Engineer: The binder covers a patch of strands and loops on a bacterial mRNA interferase, where histidines and small polar residues mix with prolines and a tryptophan.

The target sequence is: MSGNAKTIHRGDLFWIEPDATRGSIPGHRHPHVVIQDDVFNRSRIHTVVVCALTSNLKKANEPGNVLLEVGEGHLPTQSVVVVSQVSSVDKESLGEYIGSLSAERVEQIVDGLRFQQASFFRH

The starting nanobody is: QVQLQESGGGLVQAGGSLRLSCAASGRTSSIKTMGWFRQAPGTEREFVAAIIRSDGSAYYADSVKGRFTISIDKAKNTVYLQMNSLKPEDTAVYYCAAVVDVDGDLMDLYWGQGTQVTVSS

Predicted structure:
């Protein structure tokens, strides 16, 4: 019974390593925040929807993105949630648990996602 | 590419003080942030304090503000955590951490081996 038995919650932060086809050096990775509703997180669905974080603080200037401070959610450095970088990943592909964001921060991220997706429908 | 060596842990009475040190070696010029995390048995690892190498900006968890001070000696590539007014709830293994930015986007996160701090009441 090895492995992480932790229940995944919306707002949880995990390390996820980039696709090996990018030529990445081992250990290079992004934190990701779970944005999938807990109804689905508790289900038998084997995937989870996540949003990437970056250490590139210039990304904070892009509409909808959210700047997180050092230590927030136990993050080791300042990070930006990039609302345009949403992906569906296997729950078993999640790396080490980092911590969890507050409900207020999760709402800001959701608001940023709505803003980004609203531009998709402008015509 | 970065190795971290912690020292200074031990047993101390409540209200006492300890100073932790973490010496970095290897490609230390690439380090952007150094800091401390801690983990008590049966809990998740939690943030304690960090310092930005370039400008010396320090950040603290609410639980340690006013009691702990982080500092850095850039010449020795060593970060310190001065822990005053220690409480039994500060008992944990303390880990040094270093963050290196990669390509302006990815992170390399390095950990020390951990040093035990035990605060008796």
């Amino acid at each position: 019974m090895s492995g992480n038995a932790k229940t995944i919650h919306r707002g949880d932060l995990f390390w996820i390593e980039p696709d090996a086809t990018r030529g990445s050096i081992p250990g290079h990775r992004h934190p990701h925040v779970v944005i999938q509703d807990d109804v689905f997180n508790r289900s038998r669905i084997h995937t989870v929807v996540v949003c990437a974080l970056t250490s590139n603080l210039k990304k904070a200037n892009e509409p909808g993105n959210v700047l997180l401070e050092v230590g927030e959610g136990h993050l080791p450095t300042q990070s930006v949630v990039v609302v345009s970088q949403v992906s569906s990943v296997d729950k078993e592909s999640l790396g080490e648990y980092i911590g969890s964001l507050s409900a207020e921060r999760v709402e800001q991220i959701v608001d940023g996602l709505r803003f980004q997706q609203a531009s998709f429908f402008r015509h | 590419q970065v190795q971290l060596q912690e020292s200074g842990g031990g047993l101390v009475q409540a209200g006492g003080s300890l100073r932790l040190s973490c010496a970095a070696s290897g490609r230390t010029s690439s380090i952007k942030t150094m800091g401390w995390f801690r983990q008590a048995p049966g809990t998740e690892r939690e943030f304690v304090a960090a310092i930005i190498r370039s400008d010396g900006s320090a950040y603290y968890a609410d639980s340690v503000k006013g009691r702990f001070t982080i500092s850095i000696d850039k010449a020795k590539n060593t970060v310190y955590l001065q822990m005053n007014s220690l409480k039994p709830e500060d008992t944990a293994v303390y880990y040094c951490a270093a963050v290196v930015d990669v390509d302006g986007d990815l992170m390399d996160l390095y950990w020390g081996q951990g040093t035990q701090v035990t605060v008796s009441s």

Numbering is sequential along each chain and follows no antibody scheme. How does the nanobody sit?

Analyst: All structures and binding effects here are predictions, so they may be mistaken. The nanobody's CDR3 loop runs along target H28 to P31 and T54 to N56, and also meets W15, P76 and T77. Its framework residues F37, E46 and F47 gather around target H74. The baseline is the best design so far, beginning with this one.

Engineer: What does L to A at position 109, in CDR3, do?

Analyst: It is predicted to weaken binding. Leucine rests against target P76, whereas alanine meets W15 and forms a backbone hydrogen bond with R29. Binder D108 gains a salt bridge to target R29, but G104 and D105 lose backbone bonds to target N56 and S55. The smaller side chain seems to let the loop shift unfavorably, so leucine stays.

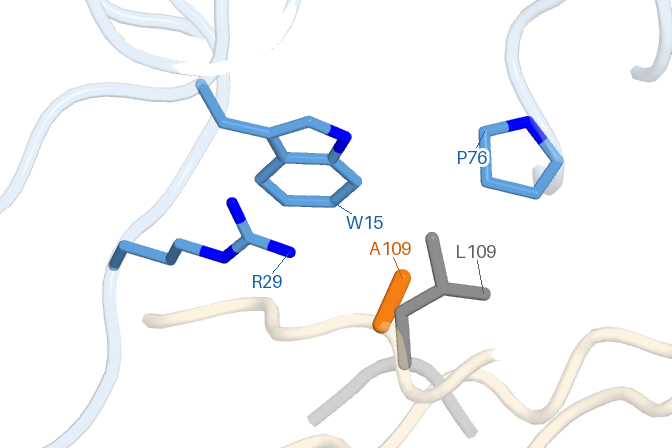
L to A at binder position 109 near target W15, R29 and P76, with the old side chain gray, the new one orange and target residues blue. Only one of the repeated predictions is pictured each time, with dashes for its possible hydrogen bonds; some don't hold up in repeat predictions, and the text doesn't count them.

Engineer: And Y to H at position 59, in CDR2, with V to L at 102, in CDR3?

Analyst: This variant scores level with the baseline and is not kept. Histidine still lies against target V70, and leucine against target H28, so similar side chains fill the same roles. Binder D105 loses backbone bonds to target S55 without an evident net cost.

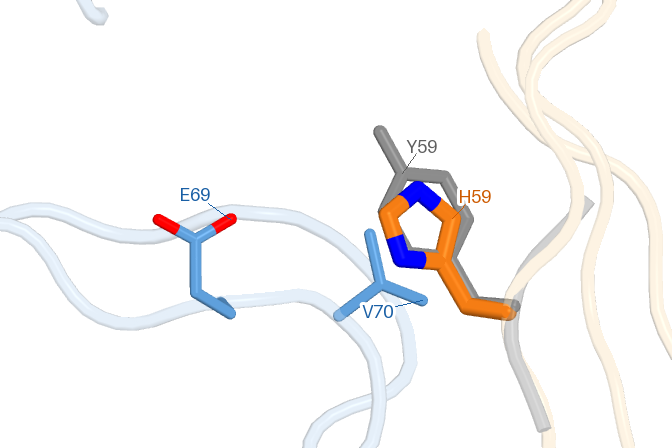
Y to H at binder position 59, beside target E69 and V70.

Engineer: What about G to D at position 56, in CDR2, with M to F at 107, in CDR3?

Analyst: The pair is predicted to strengthen binding and becomes the baseline. Binder position 56 makes no lasting contact either way. Phenylalanine keeps methionine's contacts with target W15, P31 and T77 and adds P76, giving up S55 and a backbone bond to R29. Nearby, hydrogen bonds to target T54, S55 and T77 go, and one to N56 appears. An aromatic ring plausibly suits a site lined by tryptophan and prolines, though neither change is tested alone.

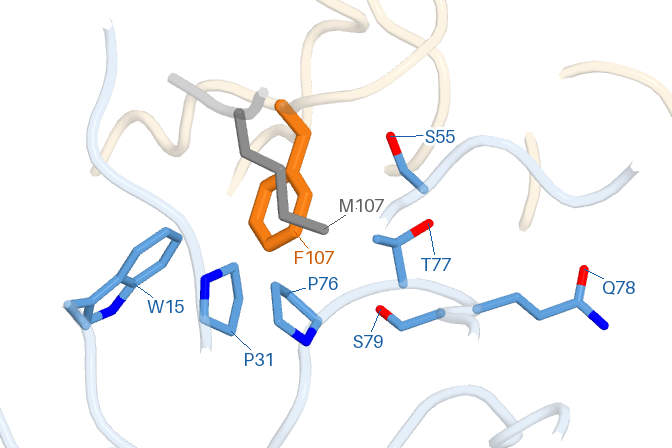
M to F at binder position 107, among target W15, P31, S55, P76 and T77.

Engineer: How does Y to K at position 59 fare with F to K at 107?

Analyst: It scores far below the baseline and is dropped. No reliable binding arrangement emerges, so the new contacts are unknown. Placing a charge where binder F107 meets target W15 and the prolines is probably costly, but losing the tyrosine beside target V70 may contribute.

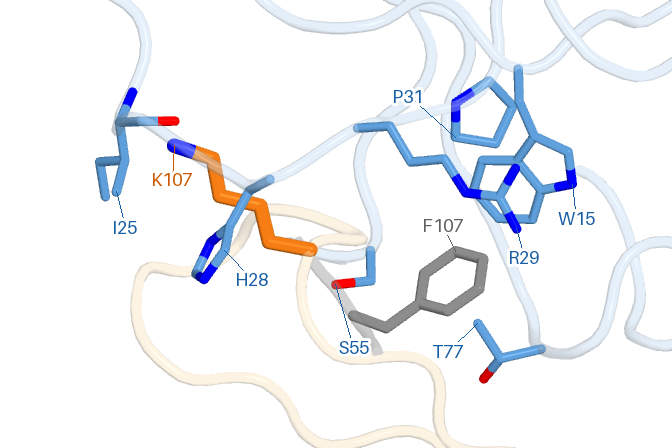
F to K at binder position 107, with target W15, R29, P31, S55 and T77.

Engineer: Suppose CDR3 takes V to L at position 99 and L to F at 109.

Analyst: Predicted binding weakens sharply, and both changes are discarded. The original residues both touch target P76, with binder V99 also against T77. Enlarging both may crowd that spot, although the complex is too uncertain to show it.

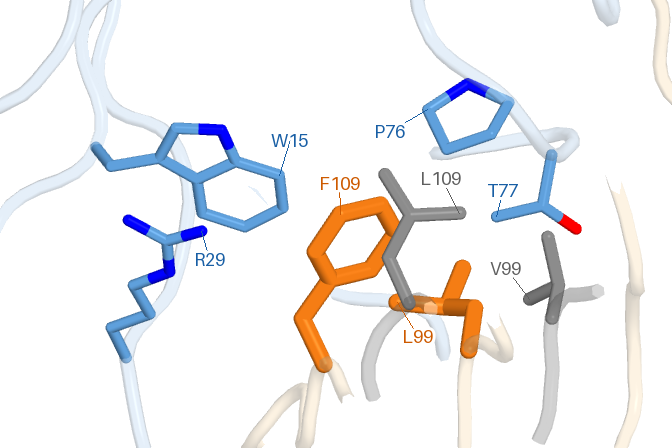
L to F at binder position 109 and V to L at 99, near target W15, R29, P76 and T77.

Engineer: What happens with Y to S at position 59 and F to L at 107?

Analyst: The variant falls far below the baseline, which stands. Serine still reaches target V70. Leucine holds target W15 and P31 and recovers methionine's contacts with S55 and R29, but loses P76 and T77. Binder E46 also leaves target H74. Being nonpolar may not be enough at 107, though the smaller residue at 59 could share the blame.

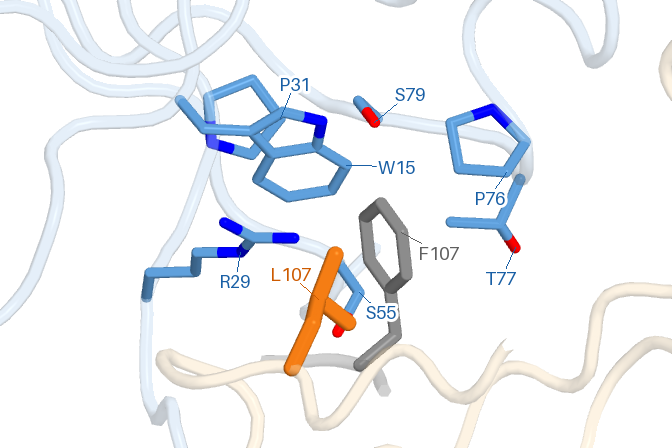
F to L at binder position 107, among target W15, R29, P31, S55, P76 and T77.

Engineer: And D to I at position 103 with D to E at 105, both in CDR3?

Analyst: Together they score above the baseline and are carried forward. Aspartate 103 has no stable partner, while isoleucine finds target I25, a natural nonpolar match. Glutamate 105 preserves the bonds to target T54, S55 and N56, adds a side-chain hydrogen bond to T54 and lies against N56, presumably thanks to its longer reach. Binder L106 loses touch with target H28. Either change could account for the gain.

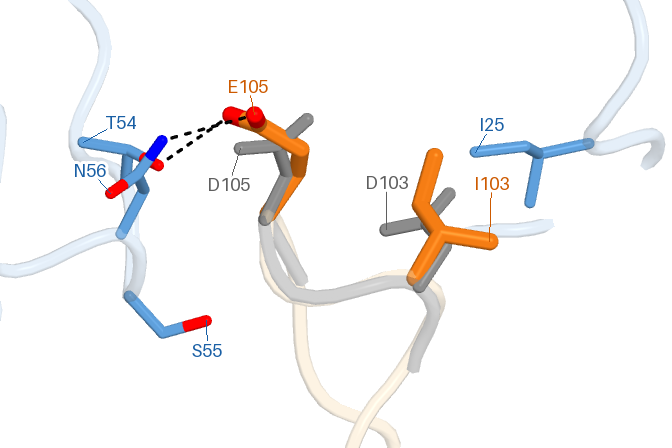
D to E at binder position 105 and D to I at 103, with target I25, T54, S55 and N56.

Engineer: What comes of T to I at position 33, in CDR1, with I to N at 103?

Analyst: Binding is predicted to weaken, so neither is kept. Threonine 33 only grazes target P76 and T77, and isoleucine settles more firmly against T77. Polar asparagine at 103, however, lets go of target I25. That loss may matter, but its effect cannot be separated from the change at 33.

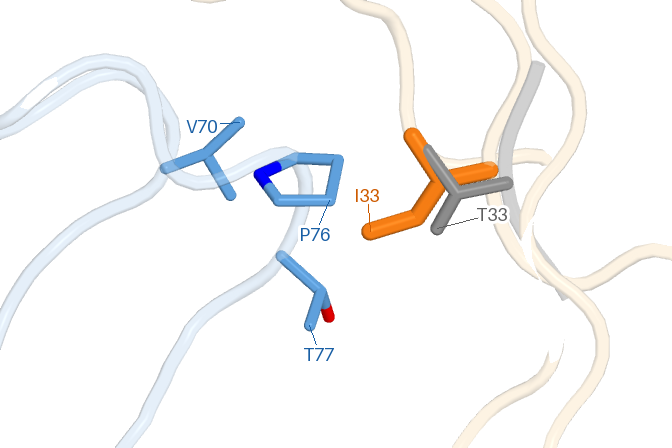
T to I at binder position 33, near target V70, P76 and T77.

Engineer: What about L to G at position 109?

Analyst: Glycine scores far below the baseline and is rejected. The prediction cannot place this variant with any certainty. Glycine has no side chain to cover target P76, and its flexibility may also loosen CDR3.

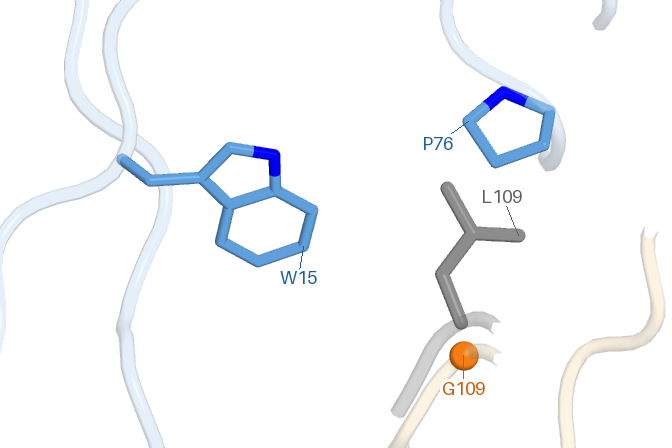
L to G at binder position 109, overlaid on the earlier design's pose, with target W15 and P76.

Engineer: How does L to Y at position 106, in CDR3, do?

Analyst: It is predicted to strengthen binding and joins the baseline. Tyrosine retains leucine's contact with target H30 and the backbone bond to S55, while extending to I25 and H28. Binder G104 loses a backbone bond to target N56. As the only change, tyrosine earns the credit, probably because its broad ring spans the histidines and the isoleucine.

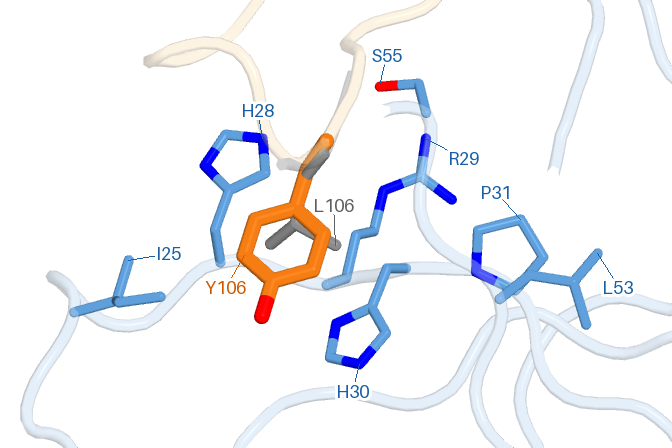
L to Y at binder position 106, among target I25, H28, H30 and S55.

Engineer: And T to R at position 33?

Analyst: Predicted binding is much weaker, so threonine remains. With no dependable structure, the cause is a guess: a long, charged arginine may not fit where threonine just skims target P76 and T77.

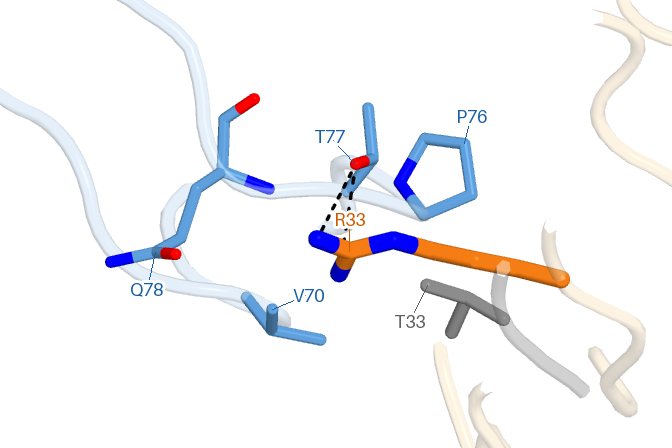
T to R at binder position 33, near target V70, P76, T77 and Q78.

Engineer: What does V to I at position 99 do with G to L at 104, in CDR3?

Analyst: The pair scores far below the baseline and is set aside. Its placement is unresolved. Binder G104 merely brushes target S55 and N56, while V99 sits against P76 and T77. Both variants that enlarge 99 fare badly, suggesting limited room, but each carries another change.

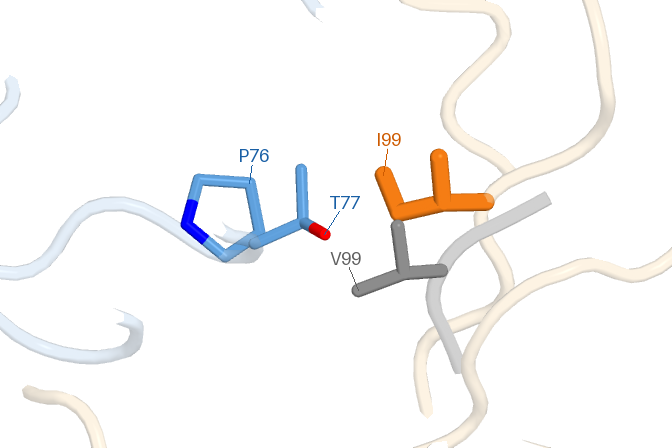
V to I at binder position 99, beside target P76 and T77.

Engineer: What about Y to K at position 106?

Analyst: Lysine is predicted to weaken binding greatly and is not adopted. It keeps target H28 but loses I25, H30 and the backbone bond to S55. Binder F107 slides from target P76 toward T54 and S55, and a regained hydrogen bond from binder T33 to target T77 does not compensate. A slender, charged chain seems a poor substitute for the ring.

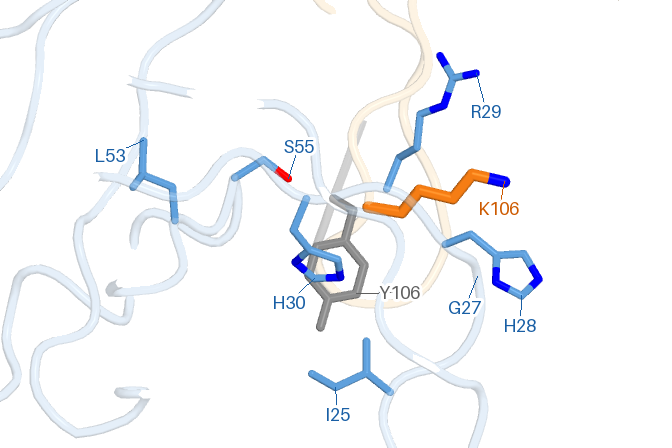
Y to K at binder position 106, with target I25, H28, H30 and S55.

Engineer: And I to F at position 103 with G to Y at 104?

Analyst: Predicted binding is essentially unchanged, and the baseline stays. Phenylalanine loses target I25, tyrosine only brushes S55 and N56, and binder E105 no longer leans on target N56. The contacts do not explain the tie. It does suggest that the I25 contact from 103 is dispensable here, and that 104 can accept some bulk.

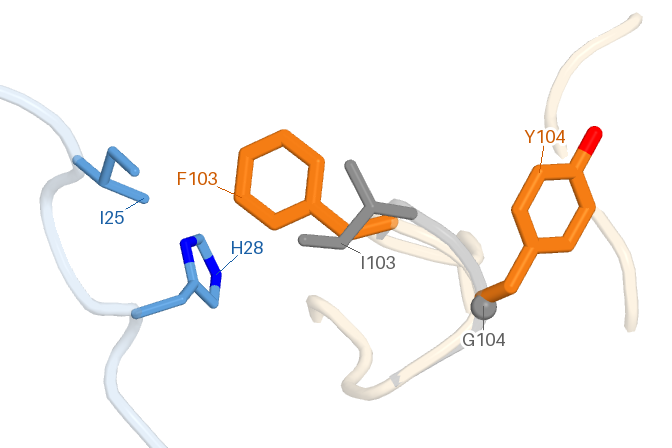
G to Y at binder position 104 and I to F at 103, with target I25 and H28.

Engineer: How about A to V at position 50, in CDR2, with F to K at 107?

Analyst: This lands far below the baseline and is dropped. No trustworthy complex is predicted. Alanine lies at the fringe of target V70 and P76, where valine might crowd. Still, both variants with lysine at 107 fare badly, consistent with that site disfavoring charge.

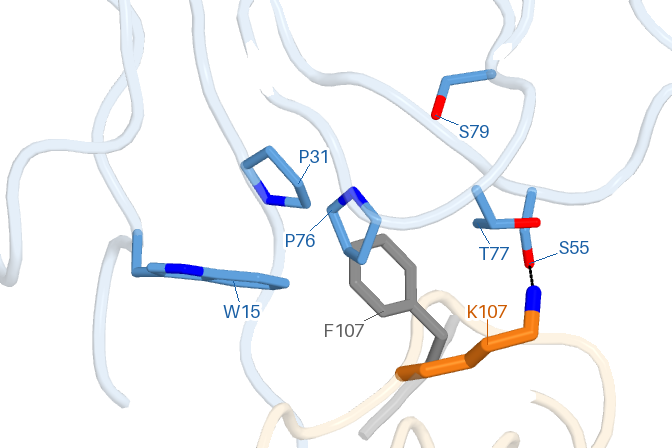
F to K at binder position 107, among target W15, P31, S55, P76 and T77.

Engineer: What does L to V at position 109 give?

Analyst: It scores about even with the baseline, so leucine is retained. Valine makes only glancing contact with target W15 and P76. Since alanine and glycine do worse, a medium, branched side chain may matter more than close contact with P76, perhaps by supporting the loop.

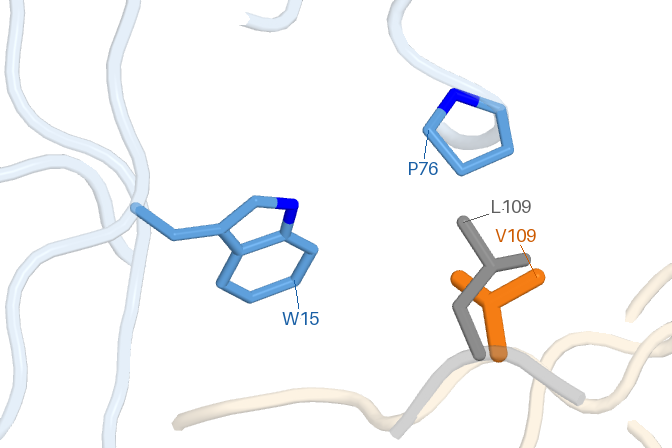
L to V at binder position 109, near target W15 and P76.

Engineer: And Y to E at position 106?

Analyst: A large loss of binding is predicted, and tyrosine stays. Like lysine, glutamate holds only target H28. Binder E105 also loses bonds to target T54 and S55, while L109 picks up W15. Both charges fare badly, so this site appears to prefer a broad, uncharged surface.

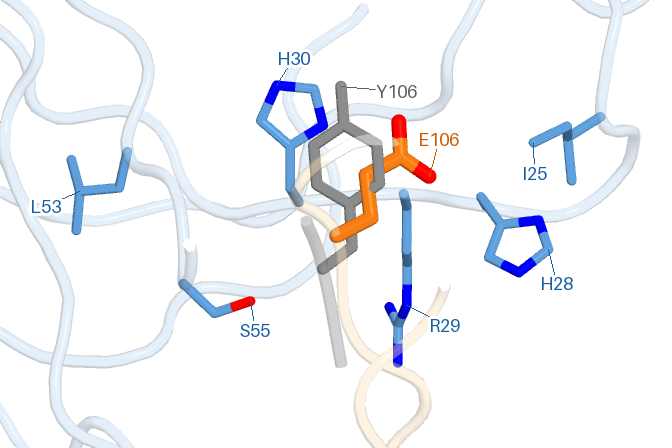
Y to E at binder position 106, with target I25, H28, H30 and S55.

Engineer: What about I to V at position 52, in CDR2?

Analyst: It makes no appreciable difference to predicted binding and is not kept. Neither residue touches the target consistently, so trimming a methyl group probably leaves the interface alone.

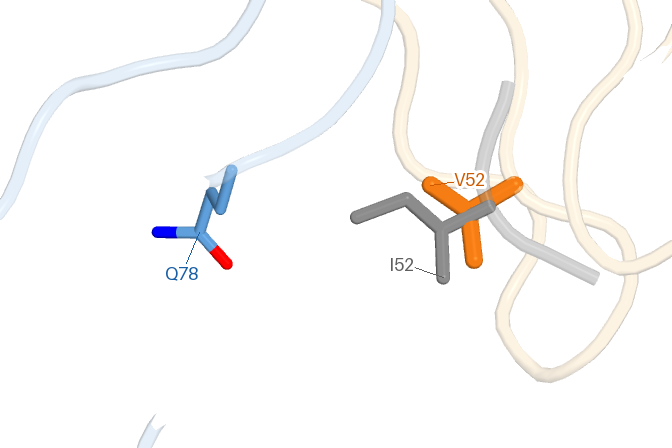
I to V at binder position 52, with target Q78.

Engineer: Which design is best overall?

Analyst: The one carrying D56, I103, E105, Y106 and F107. It scores far above the start, with a confidently predicted interface.

Its sequence is: QVQLQESGGGLVQAGGSLRLSCAASGRTSSIKTMGWFRQAPGTEREFVAAIIRSDDSAYYADSVKGRFTISIDKAKNTVYLQMNSLKPEDTAVYYCAAVVDVIGEYFDLYWGQGTQVTVSS

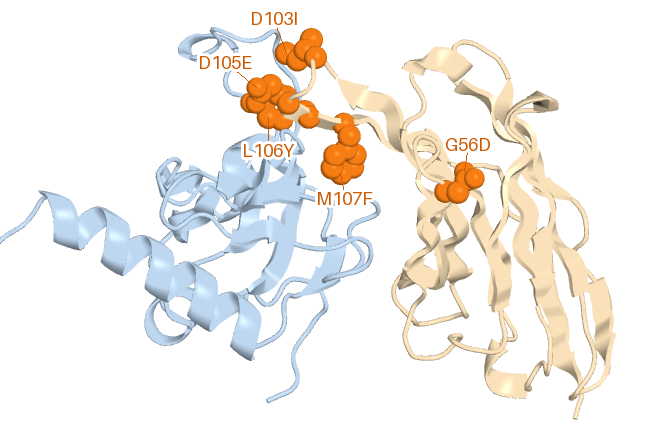
The whole final complex, with the target pale blue, the binder pale orange and side chains that differ from the start as orange spheres.

Engineer: What does this target want from a binder?

Analyst: The predictions favor two neighboring aromatic rings in CDR3: Y106 across target I25, H28 and H30, and F107 against W15, P31, P76 and T77. The evidence is cleanest for 106, where single changes isolate the effect. They also favor glutamate at 105, hydrogen bonding along target T54 to N56, although it arrives together with I103. Leucine or valine suits 109, and valine is the safest choice at 99. Framework F37, E46 and F47 cover target H74 in the final design, but their importance is untested.

The predictions argue against charge at 106, arginine at 33 and very small residues at 109. Lysine at 107 and extra bulk at 99 also look unfavorable, though both appear only in paired changes.